The target is a peptide maturation system acyl carrier-related protein from Lachnospiraceae.

Target sequence: MEKEAIEKWIEEYIENTIHITVDKKISLLDPRNGMLPRDLLQLYFAVESYFGIKFEERNVIDERFDYLCNMVDAIQEKLKKIRTEINTYE

Starting nanobody, numbered sequentially along the chain: QVQLVEYGGGSVQAGGYLRLSCVASGSIYRIVVMGWYRQAPGKERELVASIDRFLETDYADSVKGRFTISRDNAKNTVYLQMNSLKPEDTAVYYCAARVGGPPYRDYWGQGTQVTVSS

A model of the two together, with the target as the first chain:
């Protein structure tokens, strides 16, 4: 999935379900966005459910999902791994 | 549970073409990835092409521009169009499906022989 399509899905989710207008230039964690910790958790679970991926606790810390672009990059990377790493051991 | 059956293997001369198909049956609505792997004698099984439910594809570098994966959702079938075949494409080709996740369950077909002669 192209980064632009992932980004659009996330932006539409935040606007339509969390009811916040996204400013891509500021952190999702910045209080100026108006997102509360529970909104971020809701977003996190929605991303995992929609894309069929799992972020490990360590990956969340290391990847810094503070900006939309970083979350988009992480999603794209995990989708590529899902497509390319079918277990070949039987 | 998913069952996969490959069709369309065979022998061709170098420069020829083949089209493989893989029909999925069983609990197919949870399939998130389908793809083709190949294994030549004495080598490890390697990814050839994959397609996900968002229709994003990946190809091995050795087949880019020559092979095309596609999906027919109505028939639960994926295809591999193989053009400009080379002797090094000779292998058993396996259909694979990834289901559910996380965690994922992976299923394999029995394989179909592709032989490309000089």
């Amino acid at each position: 999935m192209e980064k632009e399509a992932i980004e659009k899905w996330i932006e539409e989710y935040i606007e339509n379900t969390i009811h916040i207008t996204v400013d891509k230039k500021i952190s999702l964690l910045d209080p100026r966005n108006g997102m509360l910790p529970r909104d971020l958790l809701q977003l996190y679970f929605a991303v995992e459910s929609y894309f069929g991926i799992k972020f490990e606790e360590r990956n969340v810390i290391d990847e810094r999902f503070d900006y939309l672009c970083n979350m988009v990059d992480a999603i794209q990377e995990k989708l590529k791994k899902i497509r390319t790493e079918i277990n070949t051991y039987e | 549970q998913v069952q996969l059956v490959e069709y369309g293997g065979g022998s061709v001369q170098a420069g020829g073409y083949l089209r493989l198909s893989c029909v999925a049956s069983g609990s197919i609505y949870r399939i998130v990835v389908m793809g083709w792997y190949r294994q030549a004698p004495g080598k490890e099984r390697e990814l050839v092409a994959s397609i996900d439910r968002f229709l994003e594809t990946d190809y091995a570098d050795s087949v880019k521009g020559r092979f095309t994966i596609s999906r027919d959702n109505a028939k639960n079938t994926v295809y591999l169009q193989m053009n400009s075949l080379k002797p090094e494409d000779t292998a058993v080709y396996y259909c694979a499906a990834r289901v559910g996740g996380p965690p994922y369950r992976d299923y394999w077909g029995q394989g179909t022989q592709v032989t490309v002669s000089s």

Every structure and binding outcome here comes from prediction, and none has been measured.

What does Asp58Trp do in the binder's CDR2? It is predicted to be deleterious. Asp58 forms salt bridges with the target's Lys80 and Arg83 and rests against Thr84. With tryptophan, the complex cannot be modelled reliably. A bulky, neutral ring is probably a poor substitute for a carboxylate beside two positive charges.

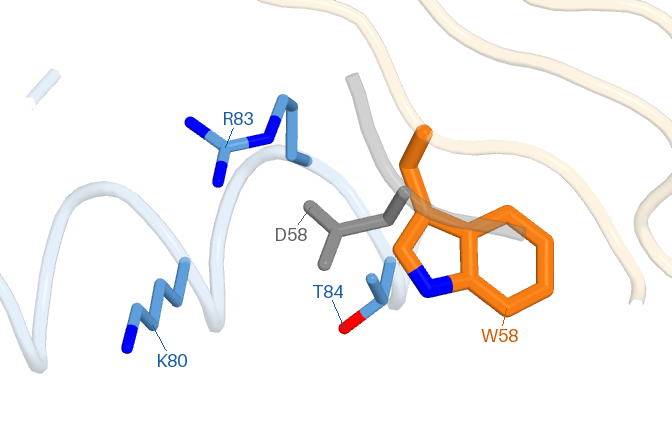
Asp58Trp near the target's Lys80, Arg83 and Thr84, with the old side chain gray, the new one orange and target residues blue. Throughout, dashed lines are the polar contacts of just the one model drawn; the discussion ignores those that don't recur across predictions.

How does Arg98Ser fare in CDR3? Computed binding goes down. Arg98 hydrogen-bonds to the target backbone at Ile82 and Glu85 and lies against Ile86. The variant has no dependable docked structure, but serine is presumably too short to span the same distance.

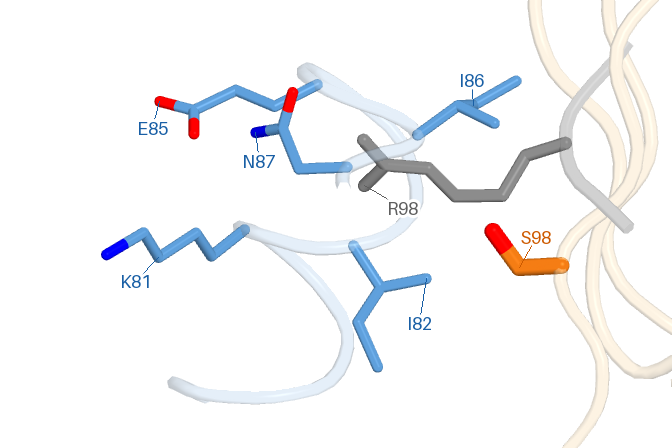
Arg98Ser with the target's Lys81, Ile82, Glu85, Ile86 and Asn87.

What about Glu56Val in CDR2? This variant is predicted to bind better and becomes the reference. Glu56 touches the target's Met1 and Arg83 and hydrogen-bonds to the Met1 backbone, but it also sits near the negative charge of Glu2. Valine keeps only the Arg83 contact. Relief from charge repulsion may outweigh the lost hydrogen bond.

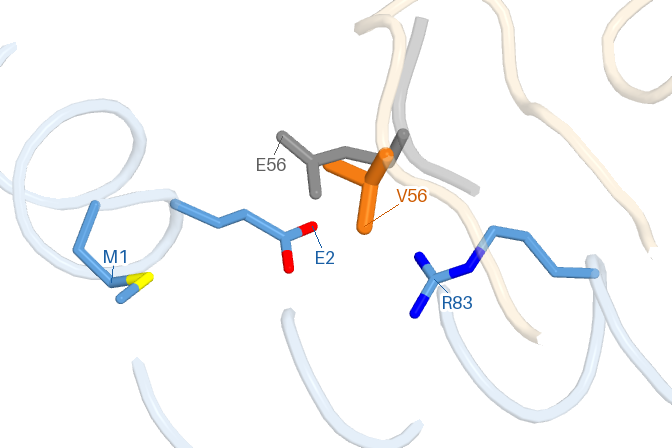
Glu56Val beside the target's Met1, Glu2 and Arg83.

Does Asp106Gly in CDR3 change anything? It is predicted to be neutral, so the reference stays. Asp106 contacts the target's Ile86 and hydrogen-bonds to the Asn87 backbone, whereas glycine only grazes Asn87. The binder's Val33, Leu47 and Ser50 gain contact with Ile86, while contacts with the target's Ile82, Thr84 and Thr88 drop away. The gains and losses appear to cancel.

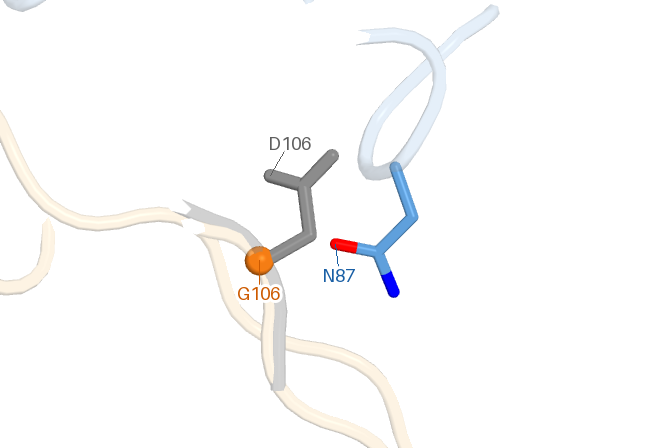
Asp106Gly near the target's Asn87, with the old binder laid onto the new pose.

What happens with Arg53Gln + Pro103Tyr? The pair is predicted to be beneficial, and both mutations join the reference. In CDR2, position 53 moves its hydrogen bond from the target's Tyr50 backbone to that of Phe51. In CDR3, Tyr103 brushes the target's Lys54, where proline had no consistent contact. The binder's Arg30 gains hydrogen bonds to the backbone of the target's Ser49 and Tyr50, although Arg98 loses its hold on Ile82 and Ile86. Better pairing with this helix end may explain the gain, but neither mutation can be credited alone.

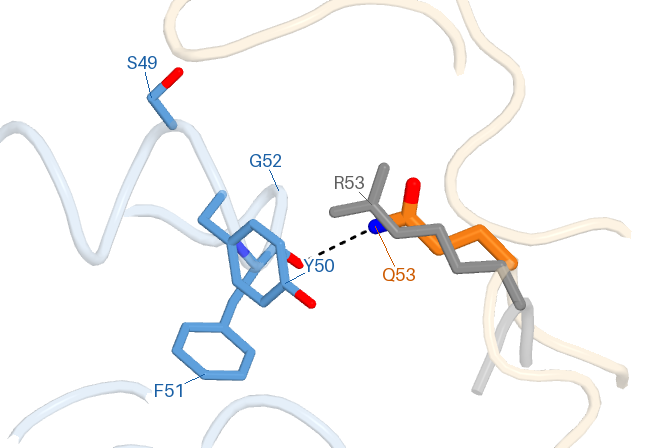
Arg53Gln alongside the target's Ser49, Tyr50, Phe51 and Gly52.

Where does Asp58Ser + Ala97Leu lead? The result is expected to be a weaker binder. Serine replaces the salt bridges to the target's Lys80 and Arg83 with a hydrogen bond to Arg83. Leu97 in CDR3, like alanine, hardly reaches the target's Ile86. Lost charge pairing would fit the tryptophan result at 58, though leucine may share the blame.

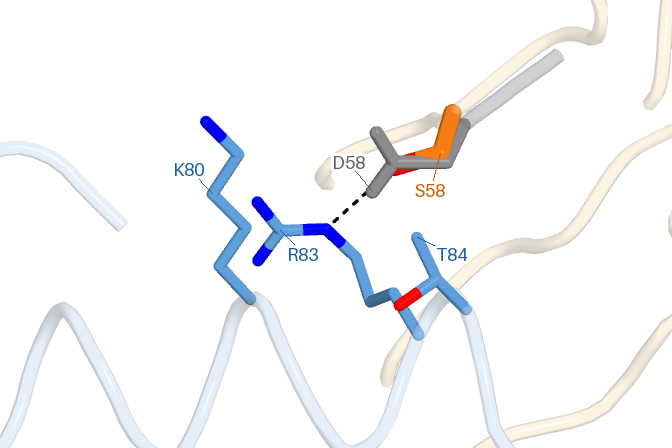
Asp58Ser with the target's Lys80, Arg83 and Thr84.

And Asp106Gly on the current reference? Computed binding goes up sharply, and the mutation is carried forward. Position 106 again gives up its Ile86 contact and its hydrogen bond to the target's Asn87. The binder's Leu47 and Ser50 close on Ile86, and this time Arg98 gains contact with the target's Ile82. Glycine may let the target's loop settle differently. Since only Gln53 and Tyr103 distinguish this attempt from the earlier one, the benefit seems to depend on one or both.

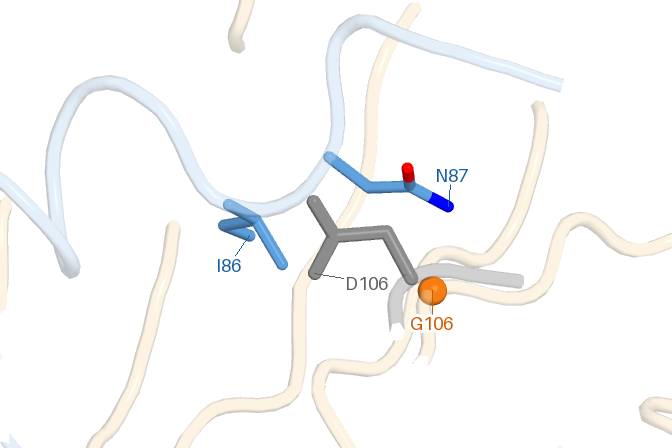
Asp106Gly next to the target's Ile86 and Asn87.

What is the effect of Val33Pro in CDR1? It is predicted to be strongly deleterious. Proline retains valine's contacts with the target's Ile82 and Ile86 and even adds Arg83. Elsewhere, however, the binder's Leu47 parts from Ile86 and Tyr103 from the target's Lys54. Proline restricts the backbone and lacks an amide hydrogen, so it may distort the surrounding binding surface.

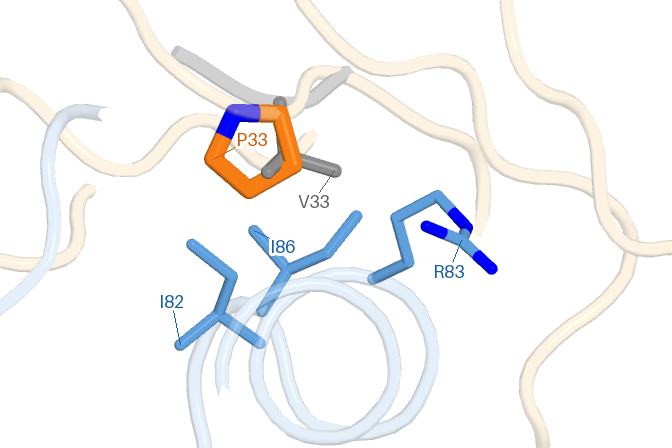
Val33Pro among the target's Ile82, Arg83 and Ile86.

What if Val56Glu restores the starting residue? The variant is predicted to bind worse. Both side chains touch the target's Met1 and Arg83, but the binder's Arg98 loses its Ile82 contact and its hydrogen bond to the Glu85 backbone. Valine is thus favored in two backgrounds, suggesting that this spot prefers an uncharged side chain.

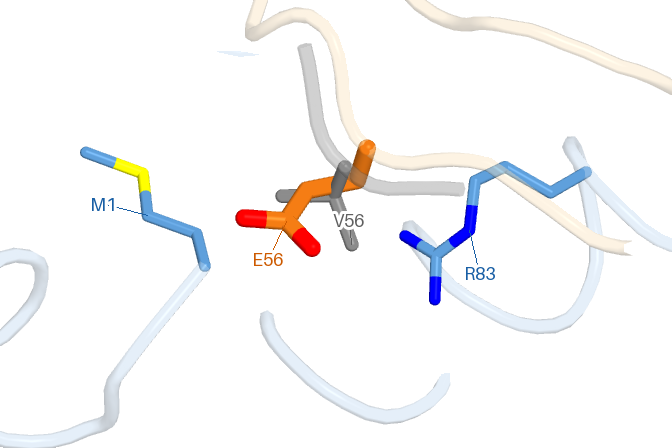
Val56Glu beside the target's Met1 and Arg83.

How does Asp52Ser in CDR2 compare? Computed binding falls steeply. Asp52 lies against the target's Arg83 and forms a salt bridge with it, and the serine variant yields no trustworthy complex. A hydroxyl cannot balance arginine's charge, so this pairing is probably a main anchor.

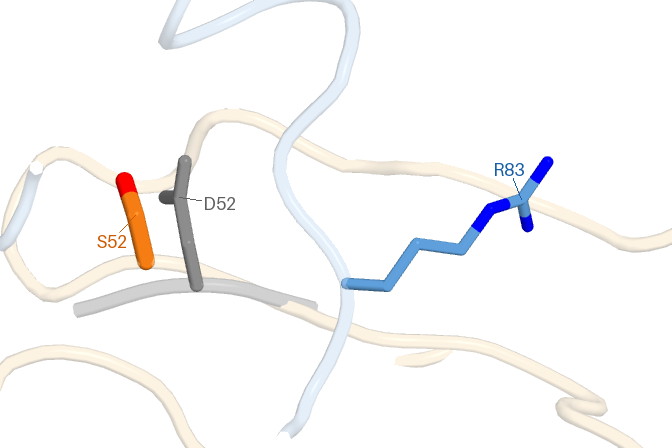
Asp52Ser with the target's Arg83.

What comes of Phe54Val, also in CDR2? A much weaker binder is expected. The phenylalanine ring nestles against the target's Met1, Tyr50 and Phe51, and with valine the binder's placement becomes uncertain. Valine is hydrophobic too, but likely too small to cover this partly aromatic patch.

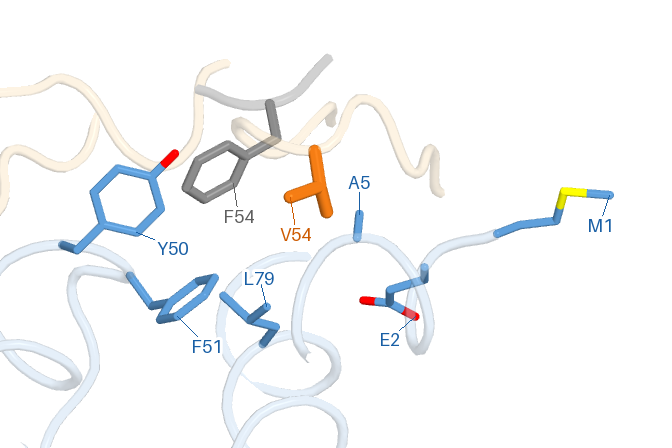
Phe54Val amid the target's Met1, Glu2, Ala5, Tyr50, Phe51 and Leu79.

Does Val56Ile make a difference? It is predicted to be deleterious. Isoleucine touches the target's Met1 and Arg83 just as valine does, yet the binder's Val33 loses Ile82, and Pro102 loses the target's Glu48 and Ser49. The local contacts do not explain the result, though the extra carbon may nudge the whole binder.

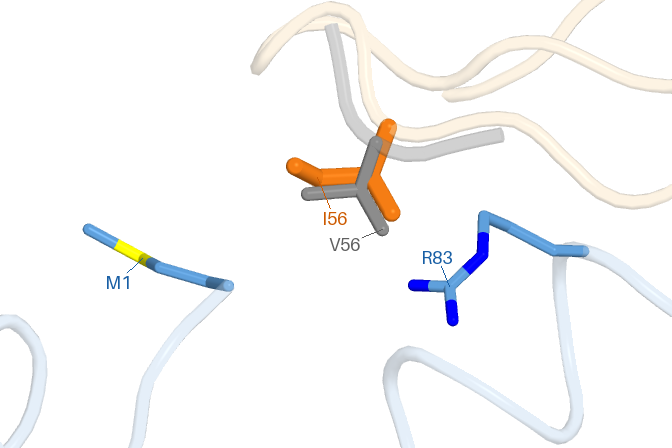
Val56Ile beside the target's Met1 and Arg83.

What does Gly35Met do at the end of CDR1? The variant is predicted to bind far worse. Gly35 makes only glancing contact with the target's Ile86, and no reliable complex emerges with methionine. Glycine probably leaves room for Ile86 that a long side chain would take up.

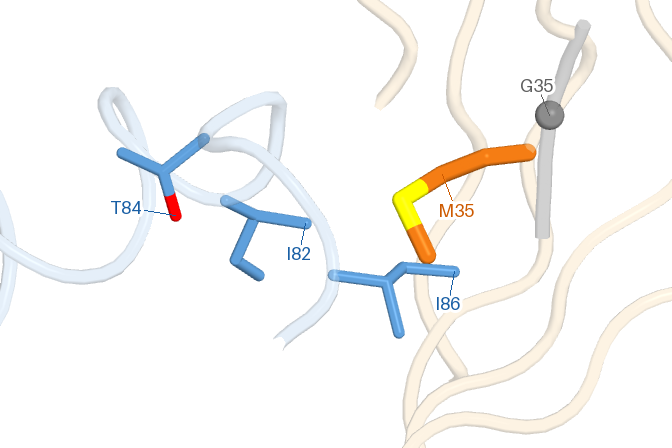
Gly35Met near the target's Ile82, Thr84 and Ile86.

How does Ser50Tyr + Pro102His turn out? Computed binding drops a long way. In CDR2, Ser50 hydrogen-bonds to the target's Arg83 backbone and touches Arg83 and Ile86. In CDR3, Pro102 rests on the target's Glu48, Ser49 and Lys54. The variant cannot be docked convincingly. Tyrosine might crowd its site, or histidine might reshape the loop, and the two effects cannot be separated.

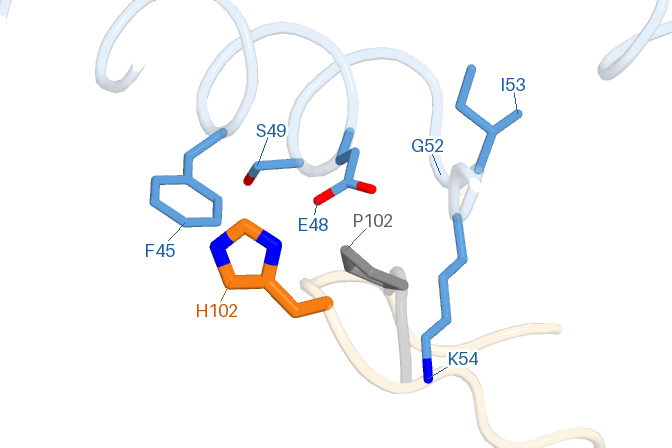
Pro102His with the target's Phe45, Glu48, Ser49, Gly52, Ile53 and Lys54.

What about Arg30Ser + Val33Pro, both in CDR1? Together they are predicted to be strongly deleterious. Serine loses arginine's hydrogen bonds to the backbone of the target's Ser49 and Tyr50. Proline again touches the target's Ile82, Arg83 and Ile86, while the binder's Leu47 leaves Ile86. Val33Pro causes a large predicted loss by itself, so the cost of Arg30Ser remains unclear.

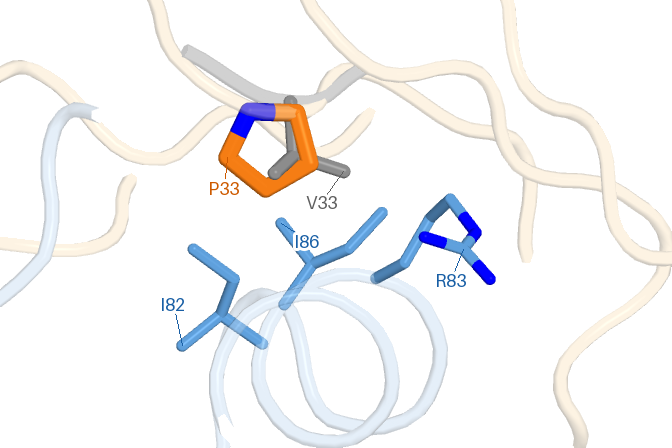
Val33Pro, from the double mutant, with the target's Ile82, Arg83 and Ile86.

How does the binder respond to Phe54Asp? It is expected to be a far weaker binder. Aspartate replaces the ring that covers the target's Met1, Tyr50 and Phe51, and no dependable binding mode results. Burying a charge there would be costly, and together with the valine result this suggests a need for a large nonpolar side chain.

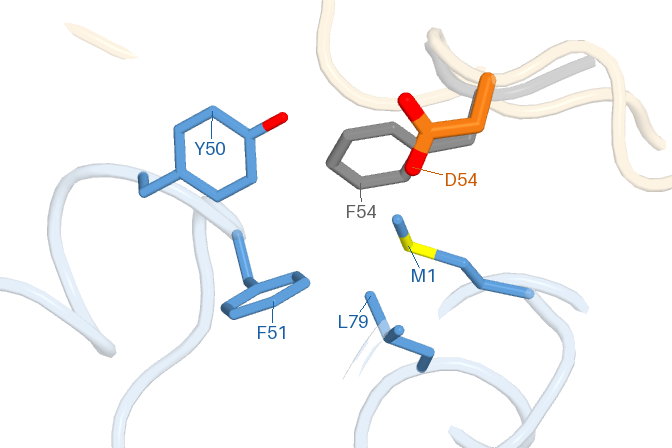
Phe54Asp laid onto the earlier design's pose, with the target's Met1, Tyr50, Phe51 and Leu79.

What does Val56Glu + Gly106Thr bring? Computed binding goes down heavily. Glu56 adds a hydrogen bond to the target's Met1 backbone, and Thr106 touches Ile86 and hydrogen-bonds to its backbone. Meanwhile, the binder's Leu47 loses Ile86 and Arg98 loses Ile82, reversing gains that came with glycine. Val56Glu alone has a smaller predicted cost, so threonine probably adds to the loss despite its new contacts.

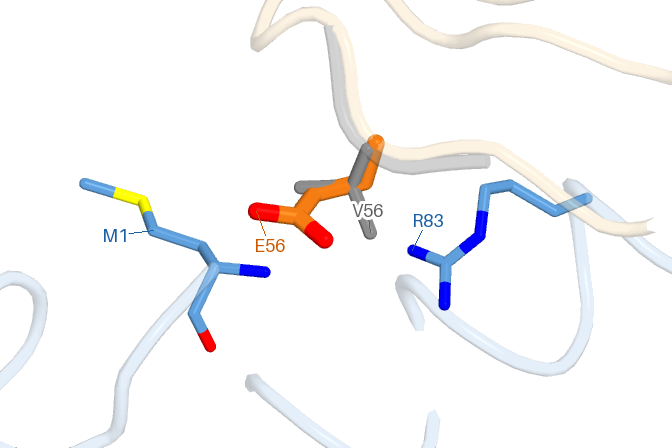
Val56Glu, from the double mutant, with the target's Met1 and Arg83.

The best design overall carries Arg53Gln + Glu56Val + Pro103Tyr + Asp106Gly. It is predicted to bind far better than the starting nanobody, with a confidently modelled interface.

Its sequence: QVQLVEYGGGSVQAGGYLRLSCVASGSIYRIVVMGWYRQAPGKERELVASIDQFLVTDYADSVKGRFTISRDNAKNTVYLQMNSLKPEDTAVYYCAARVGGPYYRGYWGQGTQVTVSS

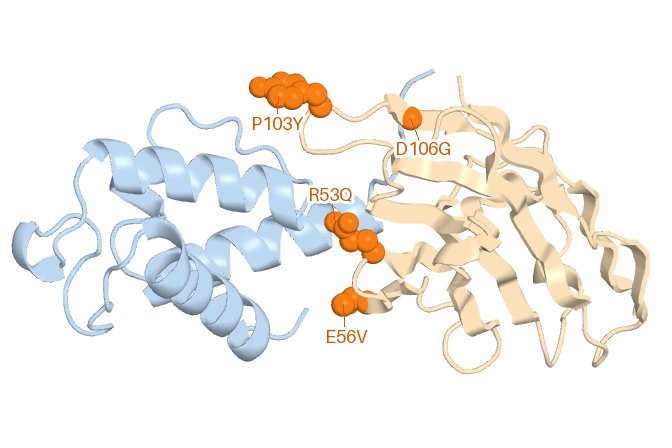
The final complex, with the target pale blue, the binder pale orange and side chains that differ from the start as orange spheres.

For this target, the predictions favor acidic side chains at binder positions 52 and 58, paired with the target's Arg83 and Lys80. They favor a large aromatic ring at 54 over the target's Met1, Tyr50 and Phe51, with a compact valine nearby at 56. Around the target's Ile82 and Ile86, they favor valine at 33, glycine at 35 and 106, and a long arginine at 98 that reaches the target backbone. Gln53 and Tyr103 are favored as a pair, with Arg30, Ser50 and Pro102 supplying contacts whose individual worth is untested.

The predictions argue against neutralizing the acidic anchors, shrinking Phe54 or Arg98, placing glutamate or isoleucine at 56, putting proline at 33, or crowding the target's Ile86. Extra contacts at a mutated position can come at the expense of the fit elsewhere.